# Substitutions in a minibinder for the antitoxin HigA

Target, the HTH-type transcriptional regulator and antitoxin HigA from Algoriphagus: MIKVIQDEETYQNYLTRIDEIFDAQKESSEGDELELLLTLVRLYEQETFSFSALDPIEAIKNRMSDLNLKNKDLEPIMGDPGNISKILKGKRSLTVDMIRGLSEKLGLPVEVLIGKSDKEIA

Starting binder, 83 residues: SNPFLHNYSLSQILYEILRVIREGLKEAEENGGKTREEIKKEVKAQFSWRFHGFINELFDAIDNGGDPFEVNKKYRKKYLKPR

Predicted structure:
Amino acid sequence: MIKVIQDEETYQNYLTRIDEIFDAQKESSEGDELELLLTLVRLYEQETFSFSALDPIEAIKNRMSDLNLKNKDLEPIMGDPGNISKILKGKRSLTVDMIRGLSEKLGLPVEVLIGKSDKEIA
Amino acid sequence: SNPFLHNYSLSQILYEILRVIREGLKEAEENGGKTREEIKKEVKAQFSWRFHGFINELFDAIDNGGDPFEVNKKYRKKYLKPR
Repeated sequence: MIKVIQDEETYQNYLTRIDEIFDAQKESSEGDELELLLTLVRLYEQETFSFSALDPIEAIKNRMSDLNLKNKDLEPIMGDPGNISKILKGKRSLTVDMIRGLSEKLGLPVEVLIGKSDKEIA
Repeated sequence: SNPFLHNYSLSQILYEILRVIREGLKEAEENGGKTREEIKKEVKAQFSWRFHGFINELFDAIDNGGDPFEVNKKYRKKYLKPR
């Protein structure tokens, strides 16, 4: 019986079922079930969780990969290779000047590099 | 942002991204003409920069025989914090 989600176990079970029938055709019995499960998951997530900020270091690494950049390409912004390595490992903080340069170089909003949550999730 | 996704929760967005990726890959396989990088760029254009790392990992999982639903699970844990 499909019901409103009231605990984590049911939530995880419904996510597993969604994965199993993910490719269901619209207007089928499983397609109707899929849409219902997604709705119930939405209600539970909206009630139970908040949307967290993306880790600034992870955002930097992802954009470097997207742009095929290496640590050496960040030297004009961040200084010597040792400093870059420590910052990317989370052992040293970004300065304001680094945040400005990284925002311009990587096309990331300053809010992400500071660690603020984005209002819009999509 | 995409108005169709306006009231979506995180999981609904992650599943929609996967659906868009699969549709793009299927269309390219059937019709040709687009490289993997072109499809990836088109998908990223439809979703917030916030999901671009997730999109990269989904393509990697699909290309390497991994399970995209495990990528979804990883990113749900990353983005959802208990109230």

The site spans a helical face of the target around F22, R42 and E45, a short strand from F49 to F51, a patch around L54, and the C-terminal tail. Every structure and effect on binding here is computed, not measured. Each design alters the parent, meaning the best binder so far, and residues are the binder's unless assigned to the target.

## 1. N7W/F69Y

Q: Loop residue N7 grazes target R42 and Q46, and F69, in helix 4, packs against target D19 and F22. Is N7W/F69Y predicted to strengthen or weaken binding?

A: It is predicted to weaken it greatly, so the parent stays. Both new side chains keep the old contacts, while R22 loses its packing against target F22. The contacts do not explain so large a drop.

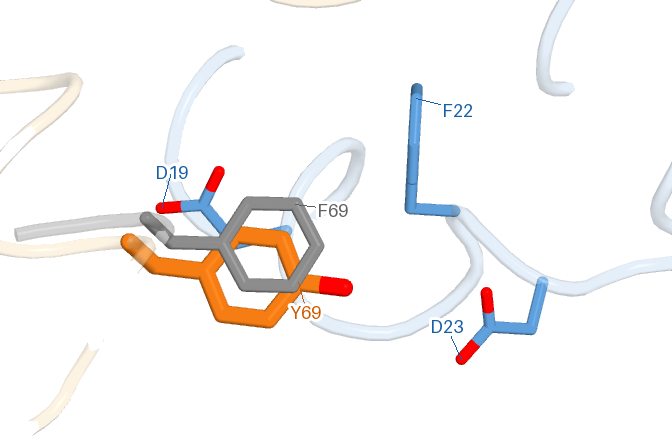
F69Y beside target D19, F22 and D23, with the old side chain gray, the new one orange and target residues blue. The close-ups each come from a single predicted structure, whose polar contacts are dashed; the description keeps to bonds found in a majority of the models.

## 2. N7S/R50Y/K78L

Q: N7 is peripheral, R50 in helix 3 contacts target F51, S52 and D118, and K78 in helix 4 forms a salt bridge with target E58. Is this a worse binder than the parent after N7S/R50Y/K78L?

A: No, predicted binding is about the same, and the parent stays. Y50 keeps the hydrogen bond to target S52 and packs against target L54 and I121. Backbone bonds from S7 to target Q46 and L78 to target S52 may offset the lost bridge.

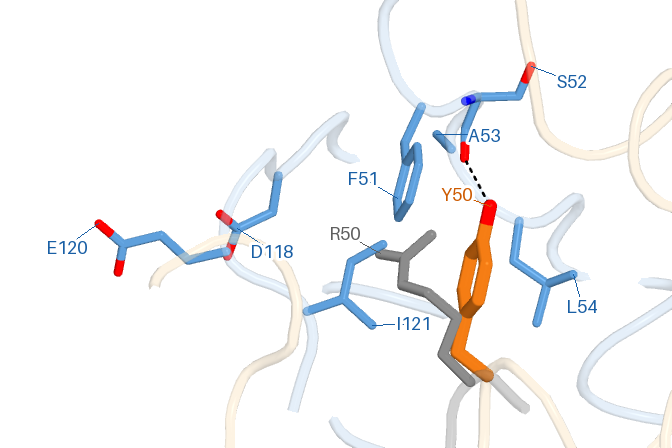
R50Y near target F51, S52, L54 and I121.

## 3. Q12E/W49F

Q: Q12, in helix 1, lies against target L38 and R42, and W49, in helix 3, against target L54, P109 and V112. Would Q12E/W49F bind better or worse than the parent?

A: Better, by prediction, and it becomes the parent. E12 forms a salt bridge with target R42, while F49 keeps tryptophan's partners and adds target L108. Charge pairing, a better hydrophobic fit, or both could be responsible.

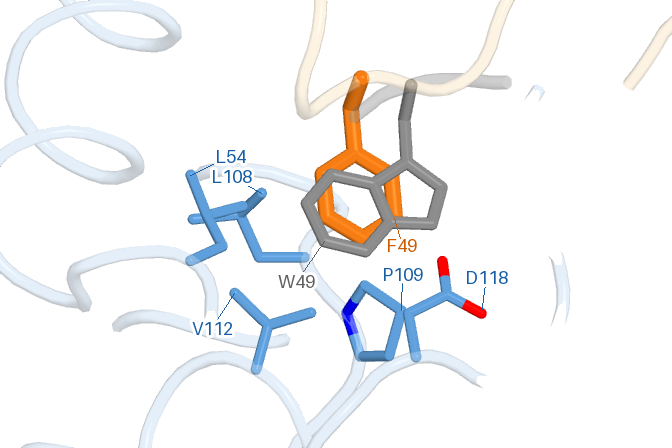
W49F among target L54, L108, P109 and V112.

## 4. S48A/K81Y/R83W

Q: Loop residue S48 touches target A122, while the backbones of strand residue K81 and terminal R83 pair with target S50 and T48. Does S48A/K81Y/R83W raise, lower or preserve binding?

A: It is predicted to preserve it, and the parent stays. The binder shifts, A48 and W83 find no lasting partners, and Y81 rests on target F49. The contacts leave unclear why losing strand pairing costs so little.

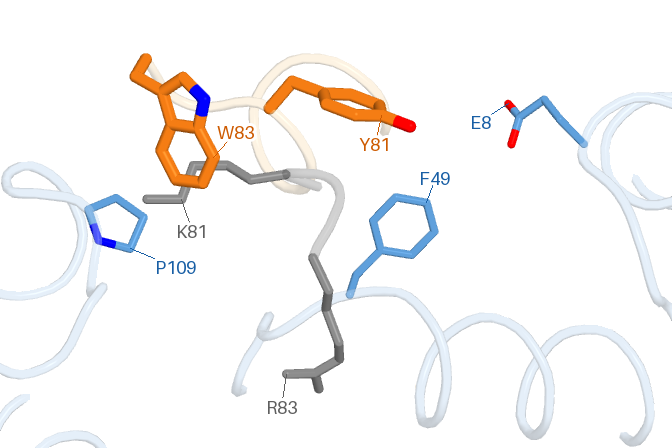
R83W and K81Y near target E8, F49 and P109, with the old binder laid onto the new pose.

## 5. I13M/R19S

Q: In helix 1, I13 packs against target I121 and A122, and R19 against target F22. After I13M/R19S, how well does the binder bind?

A: About as well as before, by prediction, so the parent stays. M13 takes over isoleucine's contacts, and S19 only brushes target F22. Arginine's packing there appears dispensable.

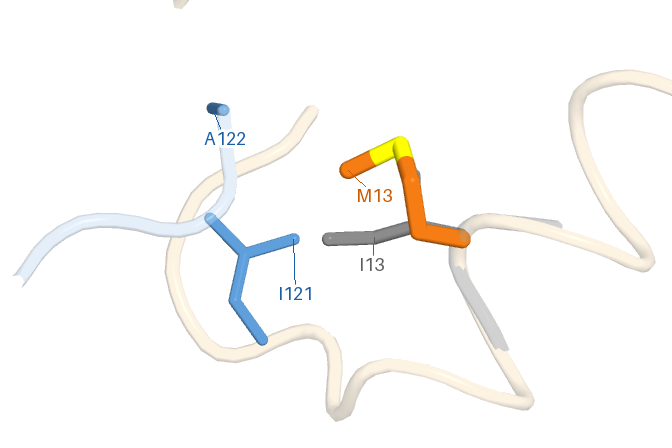
I13M beside target I121 and A122.

## 6. I13L/R19P/R76M

Q: I13 touches the target's tail, R19 touches target F22, and R76, in helix 4, touches target L15. Is I13L/R19P/R76M predicted to strengthen or weaken binding?

A: It is predicted to weaken it sharply and is dropped. M76 keeps its contact, but L13 and P19 disengage, and S9 and L10 lose their bonds to target E45. Since serine is tolerated at 19, proline distorting helix 1 is a plausible cause.

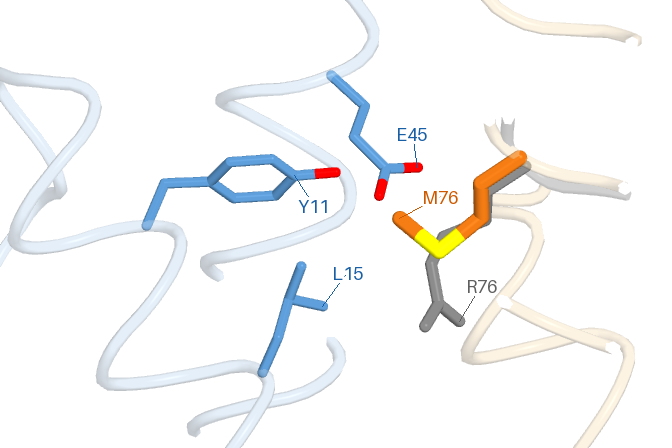
R76M near target Y11, L15 and E45.

## 7. R22Y/R83N

Q: R22, in helix 1, packs against target F22 and pairs with target D23, while R83 hydrogen-bonds to the target backbone at Q46, T48 and F49. Is this a worse binder than the parent after R22Y/R83N?

A: No, predicted binding is similar, and the parent stays. Y22 keeps the packing without the salt bridge, and N83 bonds to target E47, T48 and S50. The effects may be small or may cancel.

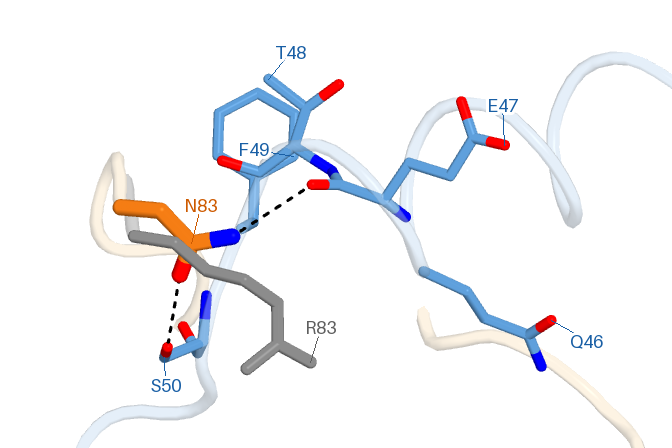
R83N along target Q46 to S50.

## 8. F51Q/Y75L/P82L

Q: F51, in helix 3, packs against target F51, I121 and A122. Y75 in helix 4 skims target E58, and strand residue P82 skims target T48 and F49. Would F51Q/Y75L/P82L bind better or worse than the parent?

A: Neither, by prediction, so the parent stays. Q51 bonds to the backbone of target I121, L75 has no steady partner, and L82 packs against target F49. F54 now meets target F51, perhaps replacing the lost ring.

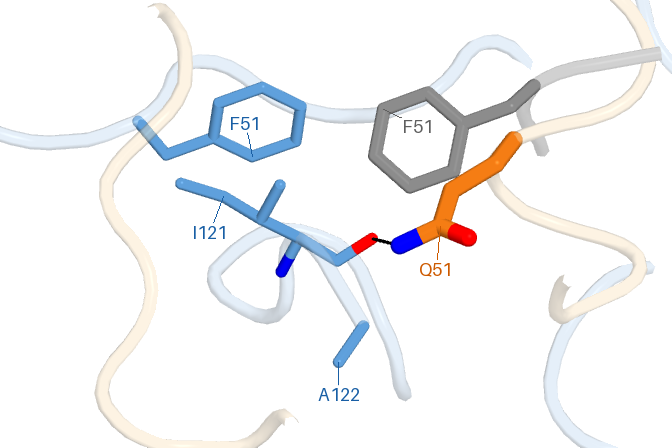
F51Q near target F51, I121 and A122.

## 9. H6P/N7P/S48K

Q: In the binder's loops, H6 has no steady partner, N7 makes a backbone bond to target Q46, and S48 touches target A122. Does H6P/N7P/S48K raise, lower or preserve binding?

A: It is predicted to raise it, giving a new parent. K48 forms a salt bridge with target E120 and bonds to the backbone of target A122, while F49 gains target N62 and R63. The prolines hardly touch the target but may stiffen their loop, so the credit cannot be assigned.

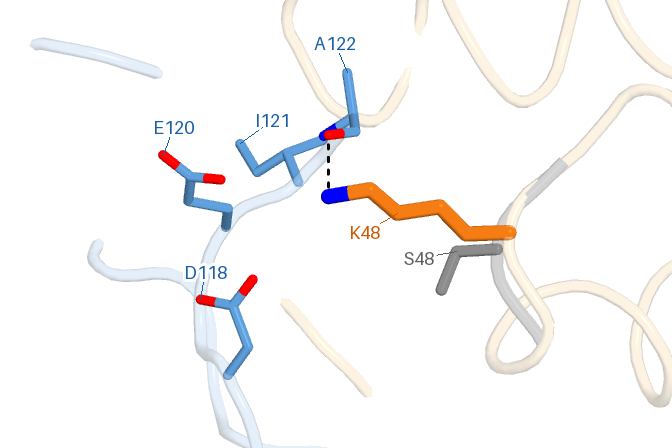
S48K beside target D118, E120, I121 and A122.

## 10. E12Q/Y15W

Q: E12 pairs with target R42, and Y15, also in helix 1, packs against target I18, F22 and L38 and bonds to target D19. After E12Q/Y15W, how well does the binder bind?

A: Predicted binding is about unchanged, and the parent stays. W15 keeps tyrosine's contacts, hydrogen bond included, and adds target L15. Q12 loses the salt bridge, which either matters little or is offset by the larger ring.

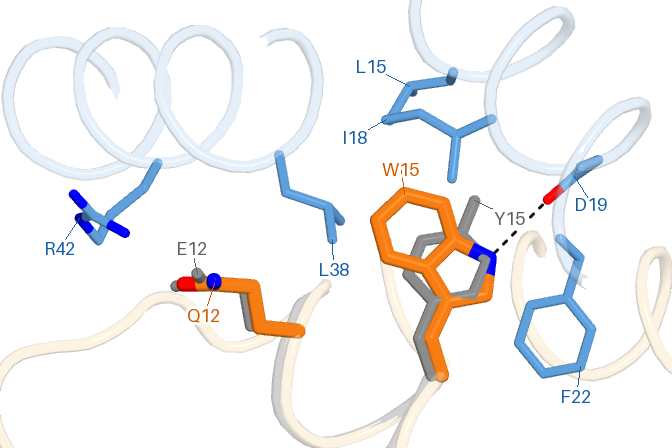
Y15W and E12Q near target L15, I18, D19, F22, L38 and R42.

## 11. F49Y/F69R

Q: F49 sits among target L54, A59, N62, R63 and L108, and F69 against target D19 and F22. Is F49Y/F69R predicted to strengthen or weaken binding?

A: It is predicted to weaken it and is dropped. Y49 keeps only target L108 of those partners, reaching target P109 and bonding to the backbone of target G107. R69 loses target F22. Either loss of packing could be the cause.

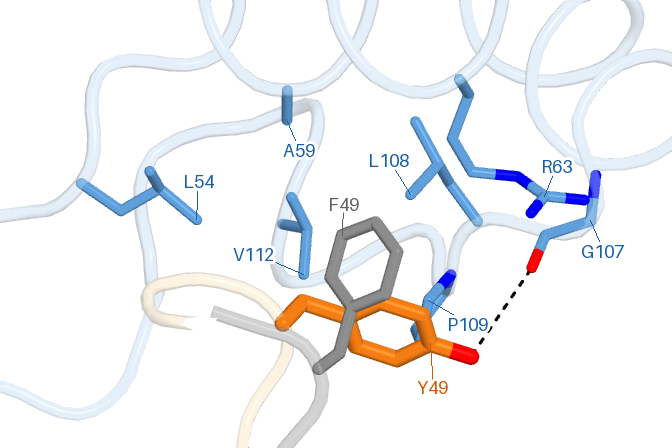
F49Y near target L54, G107, L108 and P109.

## 12. E12D/F49D

Q: E12 contacts target L38 and R42, and F49 fills the pocket by target L54 and L108. Is this a worse binder than the parent after E12D/F49D?

A: Yes, it is predicted to bind worse, so the parent stays. D12 keeps the salt bridge but loses target L38. D49 pairs with target R63 yet gives up all the ring's packing, probably a poor exchange in a largely hydrophobic pocket.

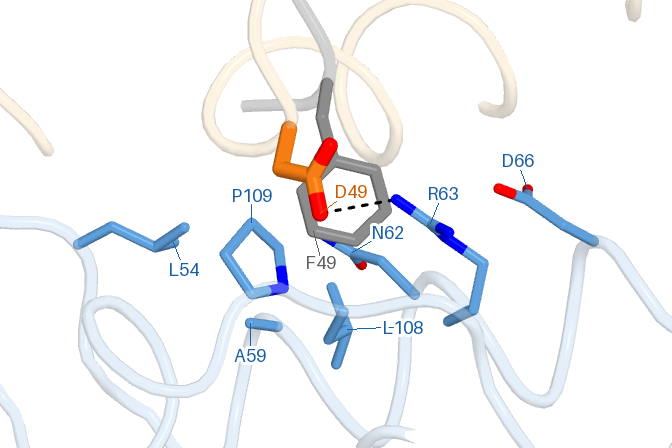
F49D near target L54, R63 and L108.

## 13. Y8R/K48F

Q: Loop residue Y8 grazes target R42, Q46 and I121, and K48 holds target E120 and A122. Would Y8R/K48F bind better or worse than the parent?

A: Worse, by prediction, and it is dropped. R8 stays marginal, while F48 loses steady contact. A ring cannot replace lysine's charge at this acidic tail, though R8 could also be repelled by target R42.

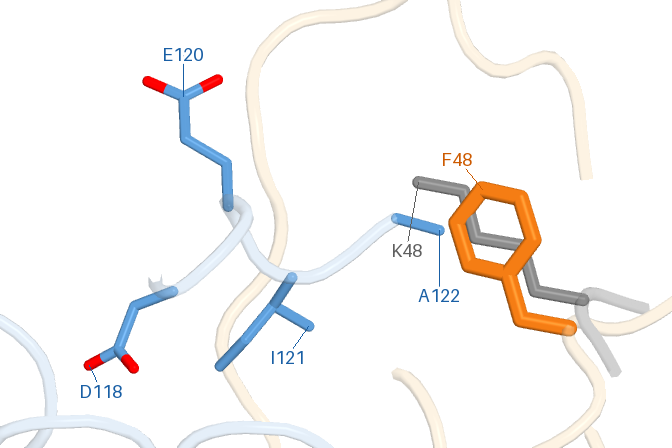
K48F near target D118, E120 and A122.

## 14. S11E/R50Y

Q: S11, in helix 1, bonds to target E45 through both backbone and side chain. R50 packs against target F51 and L54 and bonds to the backbones of target S52 and D118. Does S11E/R50Y raise, lower or preserve binding?

A: It is predicted to lower it greatly, so the parent stays. The binder shifts, with E11 against target L15 and V41, and Y50 against target A53 and L54. As R50Y is tolerated in design 2, the likelier cause is a glutamate replacing serine's bonds beside the like-charged target E45.

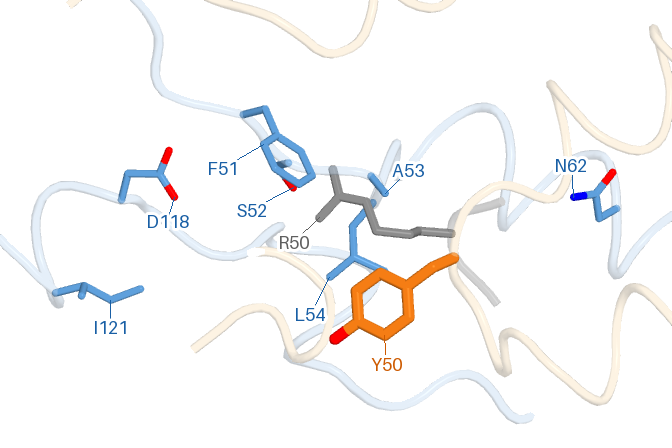
R50Y near target F51, S52, A53 and L54.

## 15. F49Y/G53K

Q: F49 occupies its pocket, and G53, also in helix 3, makes a backbone bond to target N62. After F49Y/G53K, how well does the binder bind?

A: Less well, by prediction, and the parent stays. Y49 loses target A59 and N62, K53 trades the bond for packing, and bonds to target S65 and D66 disappear. Added bulk may unseat helix 3. Both F49Y designs decline, but neither isolates that substitution.

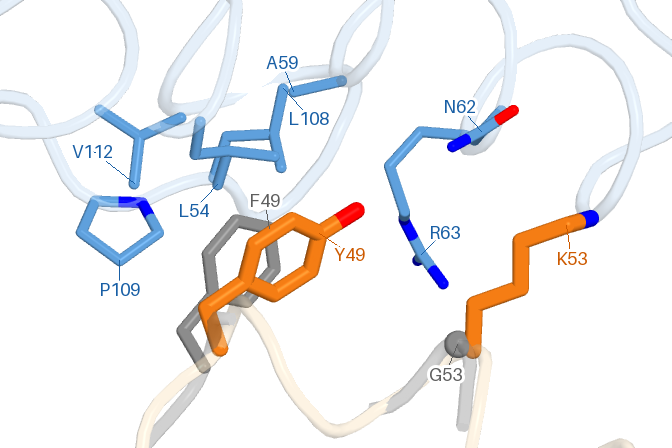
F49Y and G53K near target L54, N62, R63 and L108.

## 16. S11Y/K81F

Q: S11 bonds to target E45, and K81 pairs with target S50 and touches target S52. Is S11Y/K81F predicted to strengthen or weaken binding?

A: It is predicted to weaken it severely and is dropped. F81 keeps the strand pairing. Y11 reaches target L15, I18 and D19 but loses the side-chain bond to target E45, and Y15 loses its bond to target D19. As with glutamate, a larger residue at 11 seems to fit poorly.

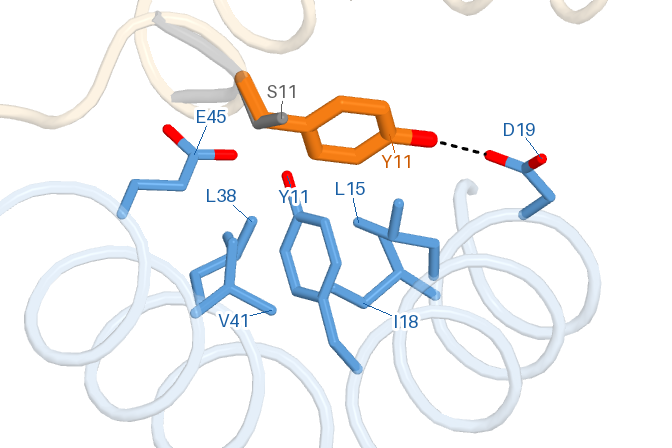
S11Y near target L15, I18, D19 and E45.

## 17. S9D/R50S

Q: Loop residue S9 bonds to target E45 and touches target R42, while R50 spans target F51, S52, L54 and D118. Is this a worse binder than the parent after S9D/R50S?

A: Yes, predicted binding falls, so the parent stays. D9 leaves target E45 for target Q46, and S50 retains only target L54. Charge repulsion at 9, lost reach at 50, or both may explain it.

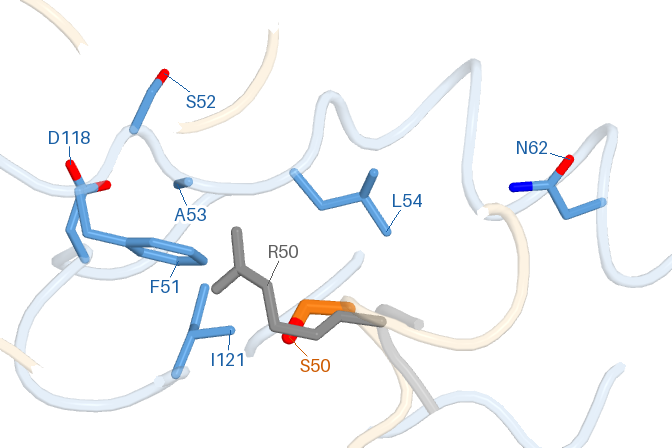
R50S near target F51, S52, L54 and D118.

## 18. Y75R/R83N

Q: Y75 skims target E58, and R83 bonds to the target backbone from Q46 to F49. Would Y75R/R83N bind better or worse than the parent?

A: Better, by prediction, and both substitutions are kept. R75 forms a salt bridge with target E58, and N83 bonds to target E47, T48 and S50. R83N brings no net gain in design 7, which points to the new bridge without proving it.

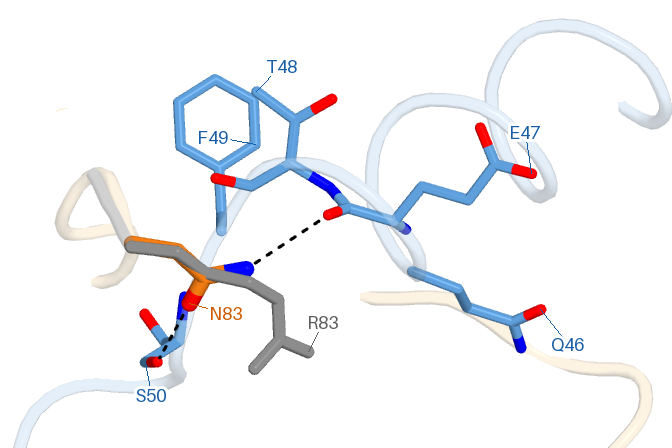
R83N beside target E47, T48, F49 and S50.

## What the target wants

The best binder is design 18: SNPFLPPYSLSEILYEILRVIREGLKEAEENGGKTREEIKKEVKAQFKFRFHGFINELFDAIDNGGDPFEVNKKRRKKYLKPN

It carries H6P/N7P/Q12E/S48K/W49F/Y75R/R83N and is predicted to bind far better than the start, with a confidently modelled interface.

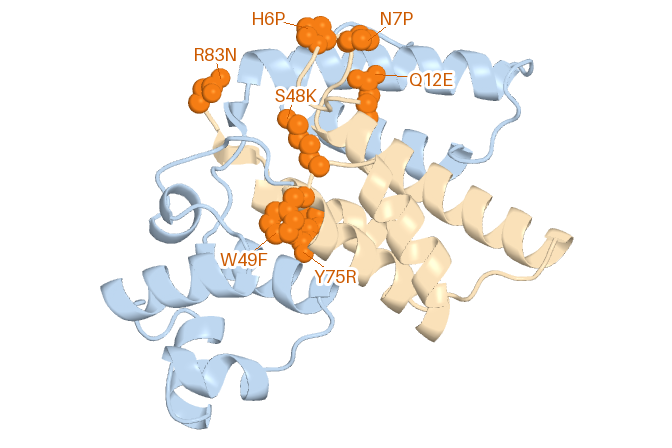
The final complex, with the target pale blue, the binder pale orange and side chains that differ from the start as orange spheres.

The predictions favor small hydroxyl side chains at 9 and 11 for target E45, aromatic rings at 15 and 69 around target F22, and phenylalanine at 49 between target L54 and L108. A long side chain at 50 and glycine at 53 accompany the best designs, whose C-terminal backbone pairs with target T48 to S52.

Around these anchors, they favor complementary charges: glutamate at 12 for target R42, arginine at 75 for target E58, and lysine at 48 near target E120, although that last contact is not steady in the final model.

They disfavor larger residues at 11, acids beside target E45, tyrosine or aspartate at 49, proline within helix 1, and the N7W/F69Y pair. Every substitution is tested alongside others, so each preference remains an inference.